Side-chain recognition in a minibinder for a bacterial DUF4258 domain-containing protein

The target is a bacterial DUF4258 domain-containing protein.

Target sequence: MTEYQFSEHAYDMLRERQIREEWVNLAVEDPDKEEVKEDGTVHYIRAIQDHGGRYLRVVINPHVQPRRIVTVFFDRRIGRLG

Starting binder sequence: NEEEPEEDLDEFEWRIEIIMYLILENAARRGEIAAGIAIIRALGEYIRREHPDKYEVFMRFFRSFMRRFLQ

Predicted structure:
């Protein structure tokens, strides 16, 4: 049962940024941090051990049903886990 | 842990991506794609003038989003 749906743009970003869908699922299900942004999006932030501990940011639009994953990327502002 | 120039540039880049998507998603829901595109073109003109180092990032996302809506 999934409360989220990837946008077509988010699927493009998975391919372009070489992000595995399982990493996105991990970030959504077990985030290290959750941020609510002024633009109405919710960001889930999670260190990905399988990718050097880099922090993945998953951007969600919670105002549609099912909630939509807008984009995903590694946030270089946030240092690696360690 | 602030590295001000890199933080601003990184955040600006993904803000462009997010806001363009949200504008187009909302316009599509309302059946007003032309209005959404006009807003995005205005954003692009602003970026070209005021943040020319970010115009390439804007144009990459603009082309990607337009491919989706033109097909």

All structures and binding outcomes described here are computed, and none comes from an experiment.

The variant p.Glu11Ser/p.Glu17Met, in the binder's first helix, is predicted to be severely damaging. In the starting design, Glu11 forms a salt bridge with target Arg77, while Glu17 pairs with target Arg17 and hydrogen-bonds to target His9 and Thr71. The variant cannot be placed reliably on the target. Losing the carboxylates is a plausible cause, and the starting sequence remains the working design.

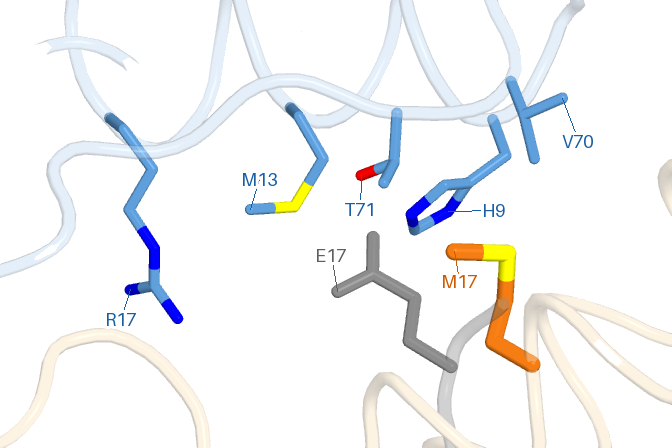
The p.Glu17Met site with target His9, Arg17 and Thr71, showing the old side chain in gray, the new one in orange and target residues in blue. Only one of the repeated predictions is pictured each time, with dashes for its possible hydrogen bonds; some don't hold up in repeat predictions, and the text doesn't count them.

With p.Asp10Glu/p.Trp14Leu, predicted affinity falls. Binder loop residue 10 goes from grazing target Arg77 to having no lasting partner. In the first helix, Trp14 spans target His43 and Phe73, whereas leucine reaches only Phe73, and the binder shifts. A broad aromatic ring probably covers this strand surface better.

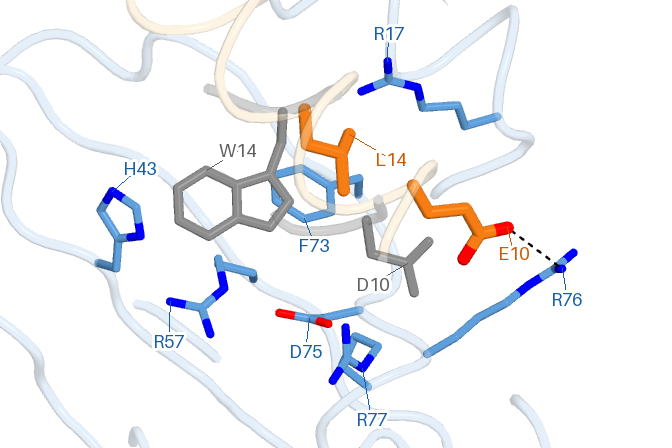
The p.Asp10Glu/p.Trp14Leu sites with target His43, Phe73 and Arg77.

The pair p.Glu7Asp/p.Arg68Ser is predicted to be advantageous and becomes the working design. In the binder's third helix, Ser68 hydrogen-bonds to target Asp12, replacing arginine's salt bridge there and its contact with target Glu8. Loop residue 7 has no stable partner in either form, but its neighbors engage: Asp8 rests against target Phe74, and Leu9 meets target Phe73 and forms a backbone hydrogen bond with Phe74. A better-seated loop may outweigh the lost salt bridge.

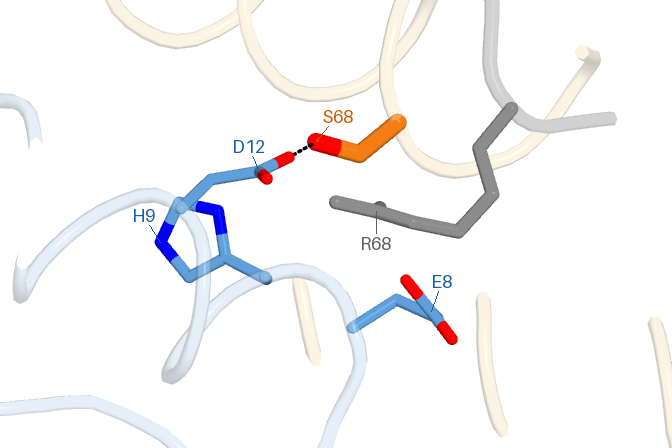
The p.Arg68Ser site with target Glu8, His9 and Asp12.

The modelled interface deteriorates sharply with p.Leu9Val/p.Glu17Asp. Binder Val9 touches target Arg17 and Phe73 but lacks leucine's backbone hydrogen bonds to target Phe74 and Arg76. Binder Asp17 still bonds to target His9 and Thr71, yet loses the salt bridge to Arg17. Its charge is unchanged, so the shorter reach may matter, as may the disturbed loop.

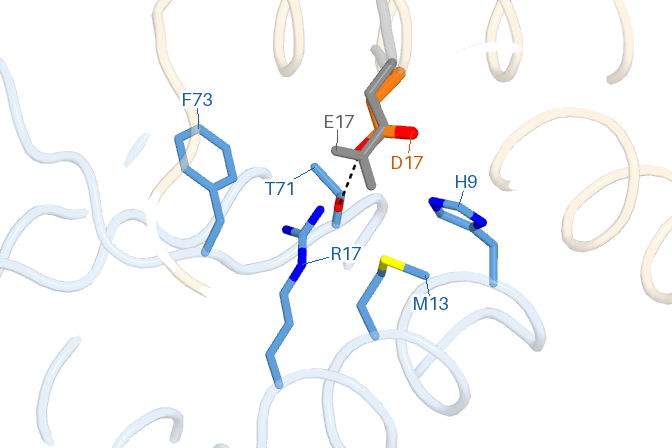
The p.Glu17Asp site with target His9, Arg17 and Thr71.

Introducing p.Pro5Trp/p.Leu9Asn into the binder loop is predicted to destabilize the complex. Pro5 lies at the fringe of target Arg54 and Arg76, and tryptophan finds no lasting partner. Asn9 loses both leucine's contact with target Phe73 and its backbone bonds, while binder Asp8 also lets go. A polar amide probably suits the phenyl ring poorly.

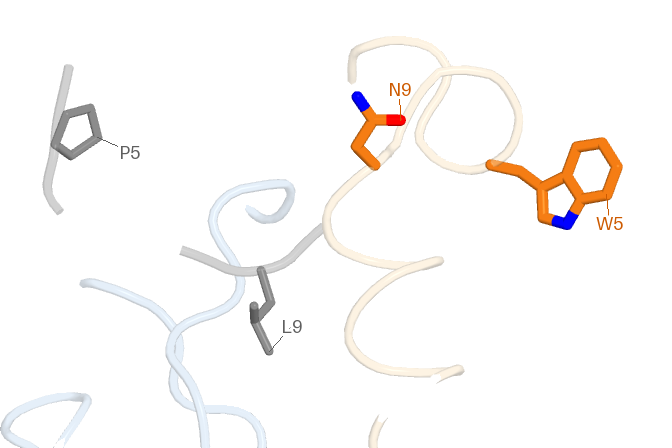
The p.Pro5Trp/p.Leu9Asn sites, with the old binder superposed on the new pose and no target residue near enough to draw.

With p.Glu6Pro/p.Ser68Arg, the modelled interface improves, and both substitutions pass into the working design. The restored binder Arg68 forms salt bridges with target Glu8 and Asp12 and a hydrogen bond to the Glu8 backbone, where serine bonded only to Asp12. A long cationic side chain suits this acidic helix face. Pro6 merely brushes target Arg76, which Glu6 did not hold, but may stiffen the binder loop. Binder Glu11 loses its salt bridge to target Arg77.

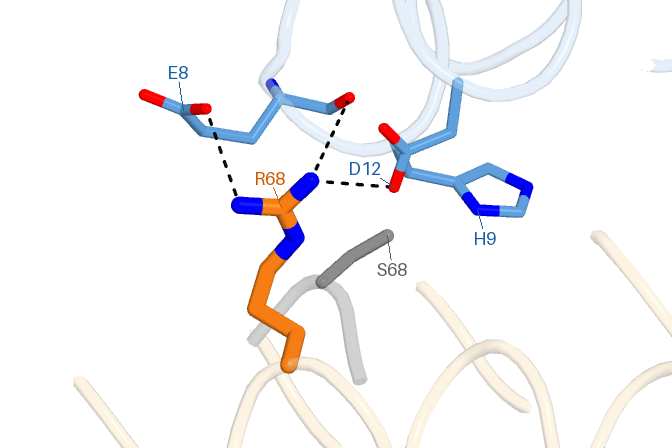
The p.Ser68Arg site with target Glu8, His9 and Asp12.

The variant p.Ile47Val/p.Ser64Arg is predicted to be tolerated, with little change, and is not carried forward. Residue 47, in the binder's second helix, stays out of the interface. In the third helix, Ser64 only skims target Met13 and Glu16, whereas arginine lies against Met13 and pairs with Glu16. It also approaches target Arg17, so repulsion may cancel the gain.

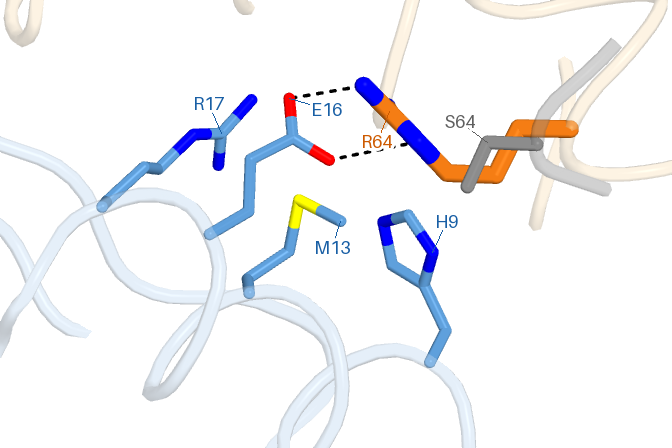
The p.Ser64Arg site with target Met13, Glu16 and Arg17.

Predicted affinity falls steeply with p.Glu17His/p.Arg68Lys. Binder His17 preserves the hydrogen bonds to target His9 and Thr71 and adds contact with target Met13, but the salt bridge to Arg17 disappears. Binder Lys68 pairs with target Asp12 and touches His9, giving up arginine's hold on target Glu8. Each substitution removes an ion pair, which the added packing apparently cannot replace.

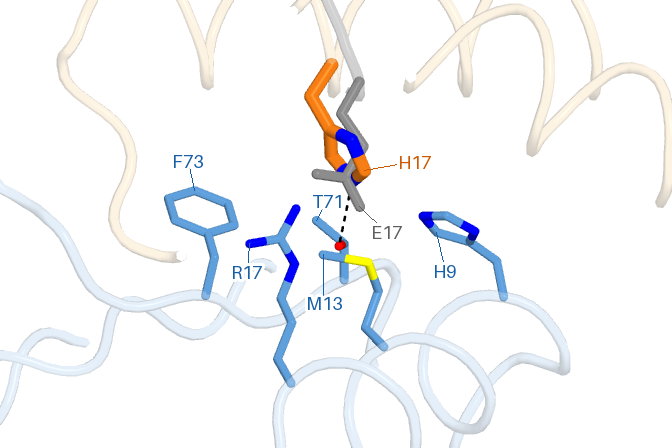
The p.Glu17His site with target His9, Met13, Arg17 and Thr71.

In the binder loop, p.Asp7Ile/p.Asp8Asn is predicted to be strongly damaging. In the working design, Asp7 pairs with target Arg54, and Asp8 holds target Arg76 through a salt bridge and a backbone hydrogen bond. Ile7 instead leans on target Arg17, and Asn8 only rests against Arg76. Binder Asp10 and Glu13 lose their bridges to Arg76 too, suggesting that the acidic residues around this basic patch work together.

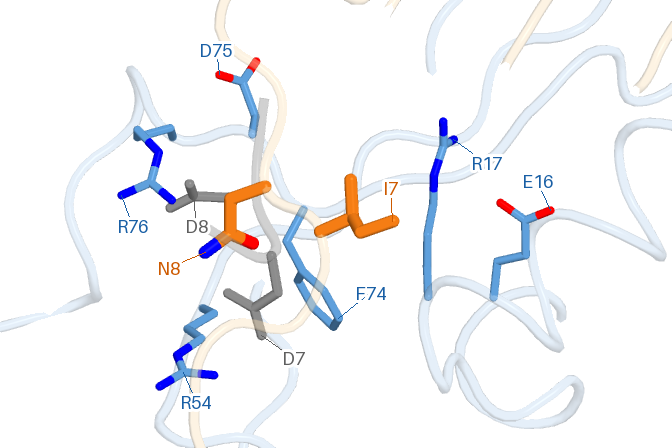
The p.Asp7Ile/p.Asp8Asn sites with target Arg17, Arg54 and Arg76.

The combination p.Leu9Met/p.Glu17Ser is predicted to destabilize the complex greatly. No dependable binding mode emerges, so new contacts cannot be read. Methionine retains the hydrophobic character of binder Leu9, which sits on target Phe73, whereas serine has neither the charge nor the length with which binder Glu17 reaches target Arg17. Position 17 is the likelier cause, though its effect is not isolated.

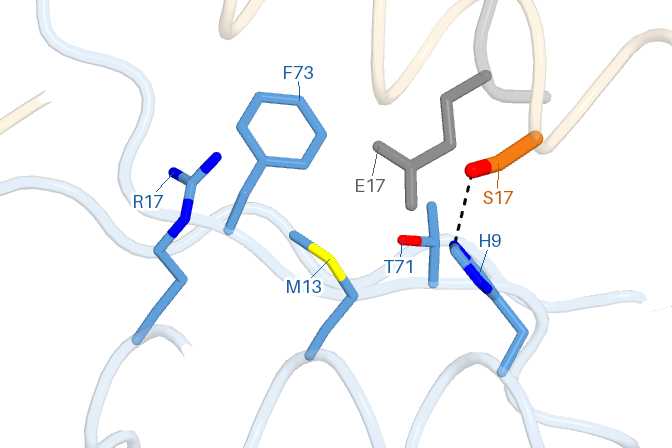
The p.Glu17Ser site with target His9, Arg17 and Thr71.

For p.Asp8Thr/p.Glu13Val, the modelled interface deteriorates markedly. Asp8 in the binder loop and Glu13 in the first helix both form salt bridges with target Arg76, and neither replacement keeps a stable target contact. Binder Asp10 loses its bridge as well. Removing these charges together probably leaves too little to hold the loop against the arginine.

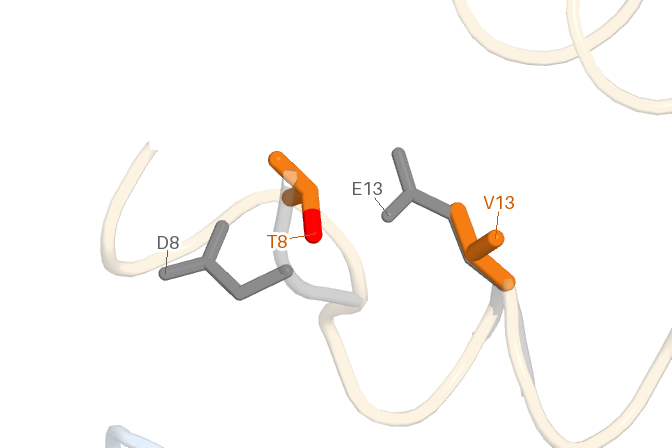
The p.Asp8Thr/p.Glu13Val sites, with the old binder superposed on the new pose and no target residue near enough to draw.

A large fall in predicted affinity accompanies p.Glu25Arg/p.Phe65Leu. Glu25, in the binder's first helix, pairs with target Arg68, while arginine brings a like charge and only grazes that residue and target Asn61. In the third helix, Leu65 still touches target His9 as phenylalanine does, but binder Tyr21 loses its His9 contact. Charge reversal is the more evident explanation, although the smaller side chain at 65 may contribute.

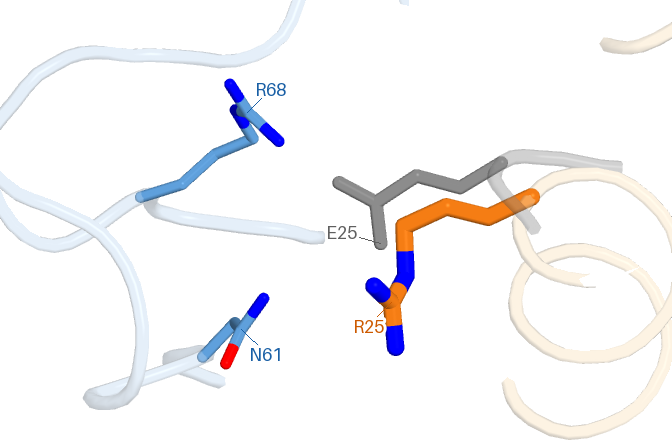
The p.Glu25Arg site with target Asn61 and Arg68.

The variant p.Glu25Gln/p.Ser64Tyr is predicted to be damaging. Binder Tyr64 reaches further than serine, hydrogen-bonding to target Asp12 and lying against target Met13. Neutral Gln25, however, gives up the salt bridge to target Arg68, and binder Asp7 and Asp8 lose theirs to target Arg54 and Arg76. These electrostatic losses appear to outweigh what the tyrosine adds.

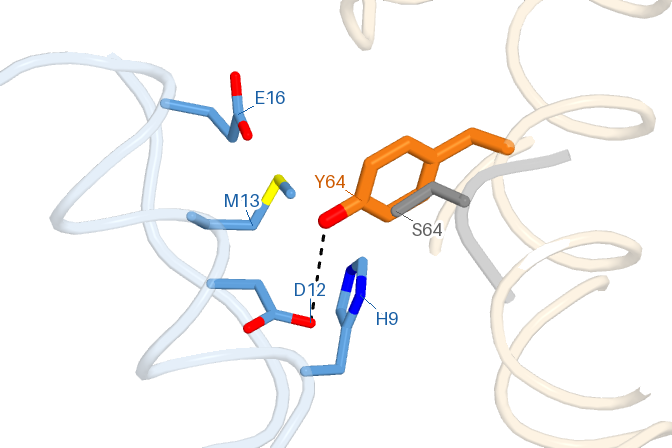
The p.Ser64Tyr site with target Asp12 and Met13.

With p.Asp7Ile/p.Leu9Phe in the binder loop, predicted affinity falls substantially. Neither new residue settles on the target, so the bridge to target Arg54, the contact with target Phe73 and the backbone bonds of residue 9 all vanish. Binder Asp8 also releases target Arg76. Added hydrophobicity seems a poor exchange for charge and fit here.

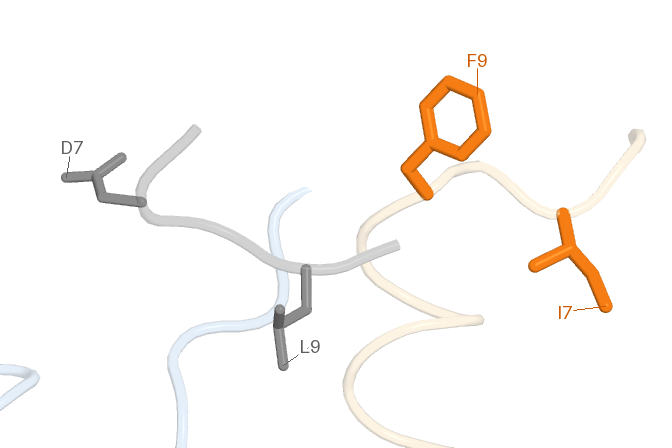
The p.Asp7Ile/p.Leu9Phe sites, with the old binder superposed on the new pose and no target residue near enough to draw.

The pair p.Asp8Ser/p.Leu22Asn is predicted to be tolerated, leaving the outcome about level and the working design unchanged. Binder Ser8 loses the salt bridge to target Arg76 and the contact with target Phe74, but still nestles against Arg76 and keeps the backbone hydrogen bond that Asn8 and Thr8 lack. Loop placement may thus matter more than this particular charge. In the first helix, Asn22 gives up leucine's contact with target Asp39, which appears dispensable.

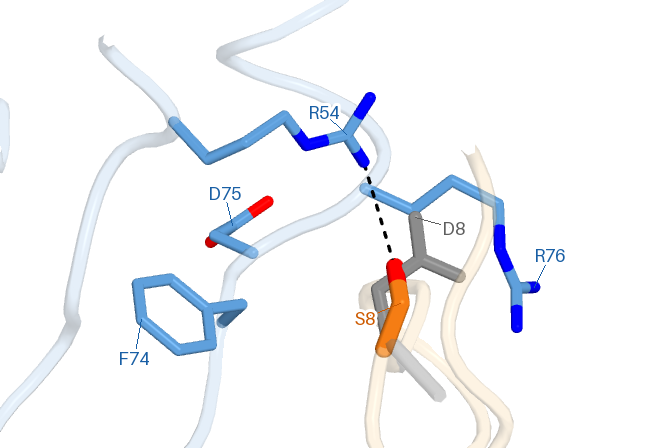
The p.Asp8Ser site with target Phe74 and Arg76.

In the binder's first helix, p.Glu13Leu/p.Tyr21Gly is predicted to be severely damaging, and the model finds no trustworthy arrangement of the complex. Leucine cannot reproduce Glu13's salt bridge to target Arg76. Glycine removes the ring with which Tyr21 covers target Ser7, His9 and Val70, and it also tends to weaken helices. Either loss could be responsible.

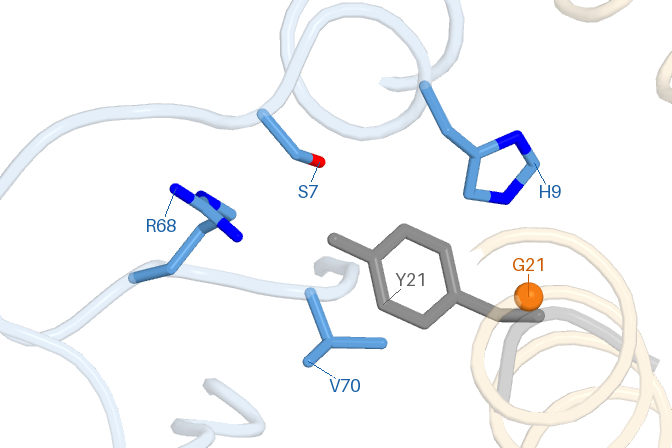
The p.Tyr21Gly site with target Ser7, His9 and Val70, with the variant superposed on the earlier design's pose.

The modelled interface deteriorates considerably with p.Ile18Thr/p.Arg68Tyr. Ile18, in the binder's first helix, makes a hydrophobic contact with target Val59, which the smaller, more polar threonine only skims. Binder Tyr68 touches target Glu8 but forms no salt bridge with it or with Asp12. Since uncharged Ser68 appears in an earlier working design, charge loss alone may not explain so large a decline, and poorer packing at 18 plausibly contributes.

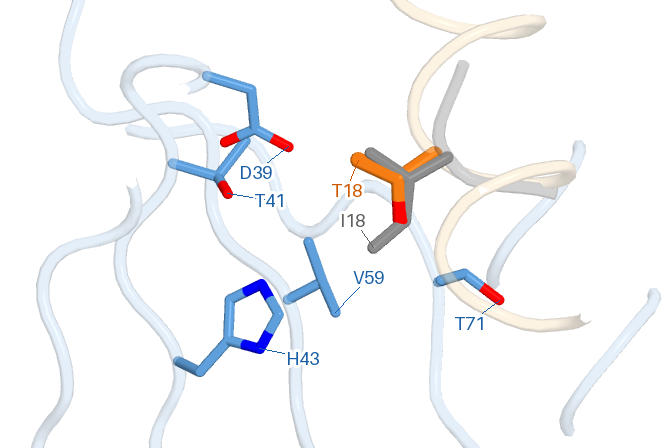
The p.Ile18Thr site with target Thr41, Val59 and Thr71.

The variant p.Glu17Asp/p.Leu22Arg is predicted to destabilize the complex strongly. Binder Arg22 turns leucine's simple contact with target Asp39 into a salt bridge and a hydrogen bond to its backbone. Binder Asp17 again keeps its bonds to target His9 and Thr71 while missing Arg17, and the loop's Asp7 and Asp8 lose their salt bridges. The recurrence with a different partner substitution suggests that position 17 needs glutamate's length.

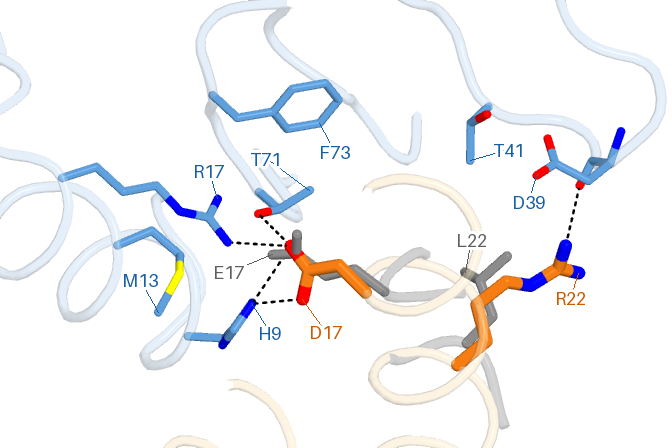
The p.Glu17Asp/p.Leu22Arg sites with target His9, Arg17, Asp39 and Thr71.

Predicted affinity falls with p.Trp14Ala/p.Asn26Arg, both in the binder's first helix. Trp14 covers target His43, Arg57 and Phe73 in the working design, while alanine retains only Phe73. Residue 26 has no lasting target partner in either form. As with leucine at 14, the lost ring surface is the likely cause.

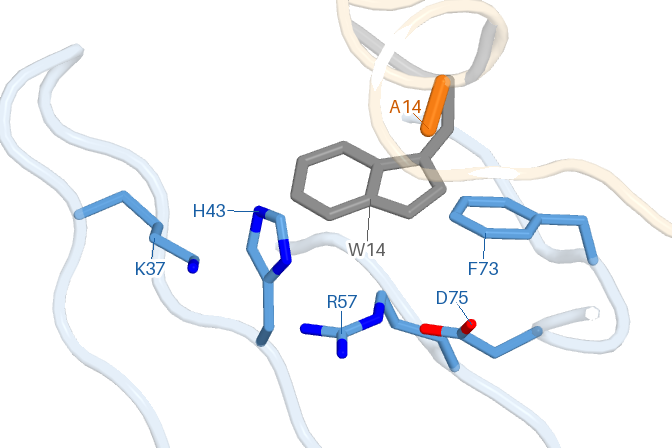
The p.Trp14Ala site with target His43, Arg57 and Phe73.

The best design overall carries p.Glu6Pro/p.Glu7Asp, with binder Arg68 back in its original form. Its modelled interface is confident, and its predicted binding is far better than that of the starting design.

Final binder sequence: NEEEPPDDLDEFEWRIEIIMYLILENAARRGEIAAGIAIIRALGEYIRREHPDKYEVFMRFFRSFMRRFLQ

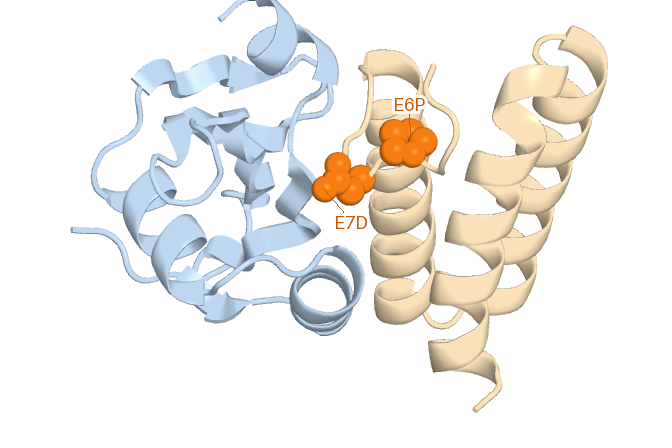
The whole final complex, with the target pale blue, the binder pale orange and side chains that differ from the start as orange spheres.

The predictions favor a binder whose first helix combines well-placed acids with large hydrophobic side chains. Binder Glu17 has the charge and reach to engage target Arg17 along with His9 and Thr71, and Glu13 and Glu25 complement target Arg76 and Arg68. Among these, binder Trp14 covers target His43, Arg57 and Phe73, Ile18 meets Val59, and Tyr21 spans Ser7, His9 and Val70. From the third helix, Phe65 touches target His9 and Arg68 supplies a positive charge for target Glu8 and Asp12.

In the binder loop, the models favor Pro6 followed by an acidic stretch facing target Arg54 and Arg76, with Leu9 on target Phe73 and its backbone bonded to Phe74 and Arg76. Position 8 accepts aspartate or serine, and positions 22, 47 and 64 show some latitude. Because substitutions come in pairs, these individual preferences remain inferences. The predictions argue against shortening or neutralizing binder Glu17, removing or reversing the charge at 25, shrinking the side chains at 14, 18 and 21, and trading the loop's acids or Leu9 for residues that unseat it.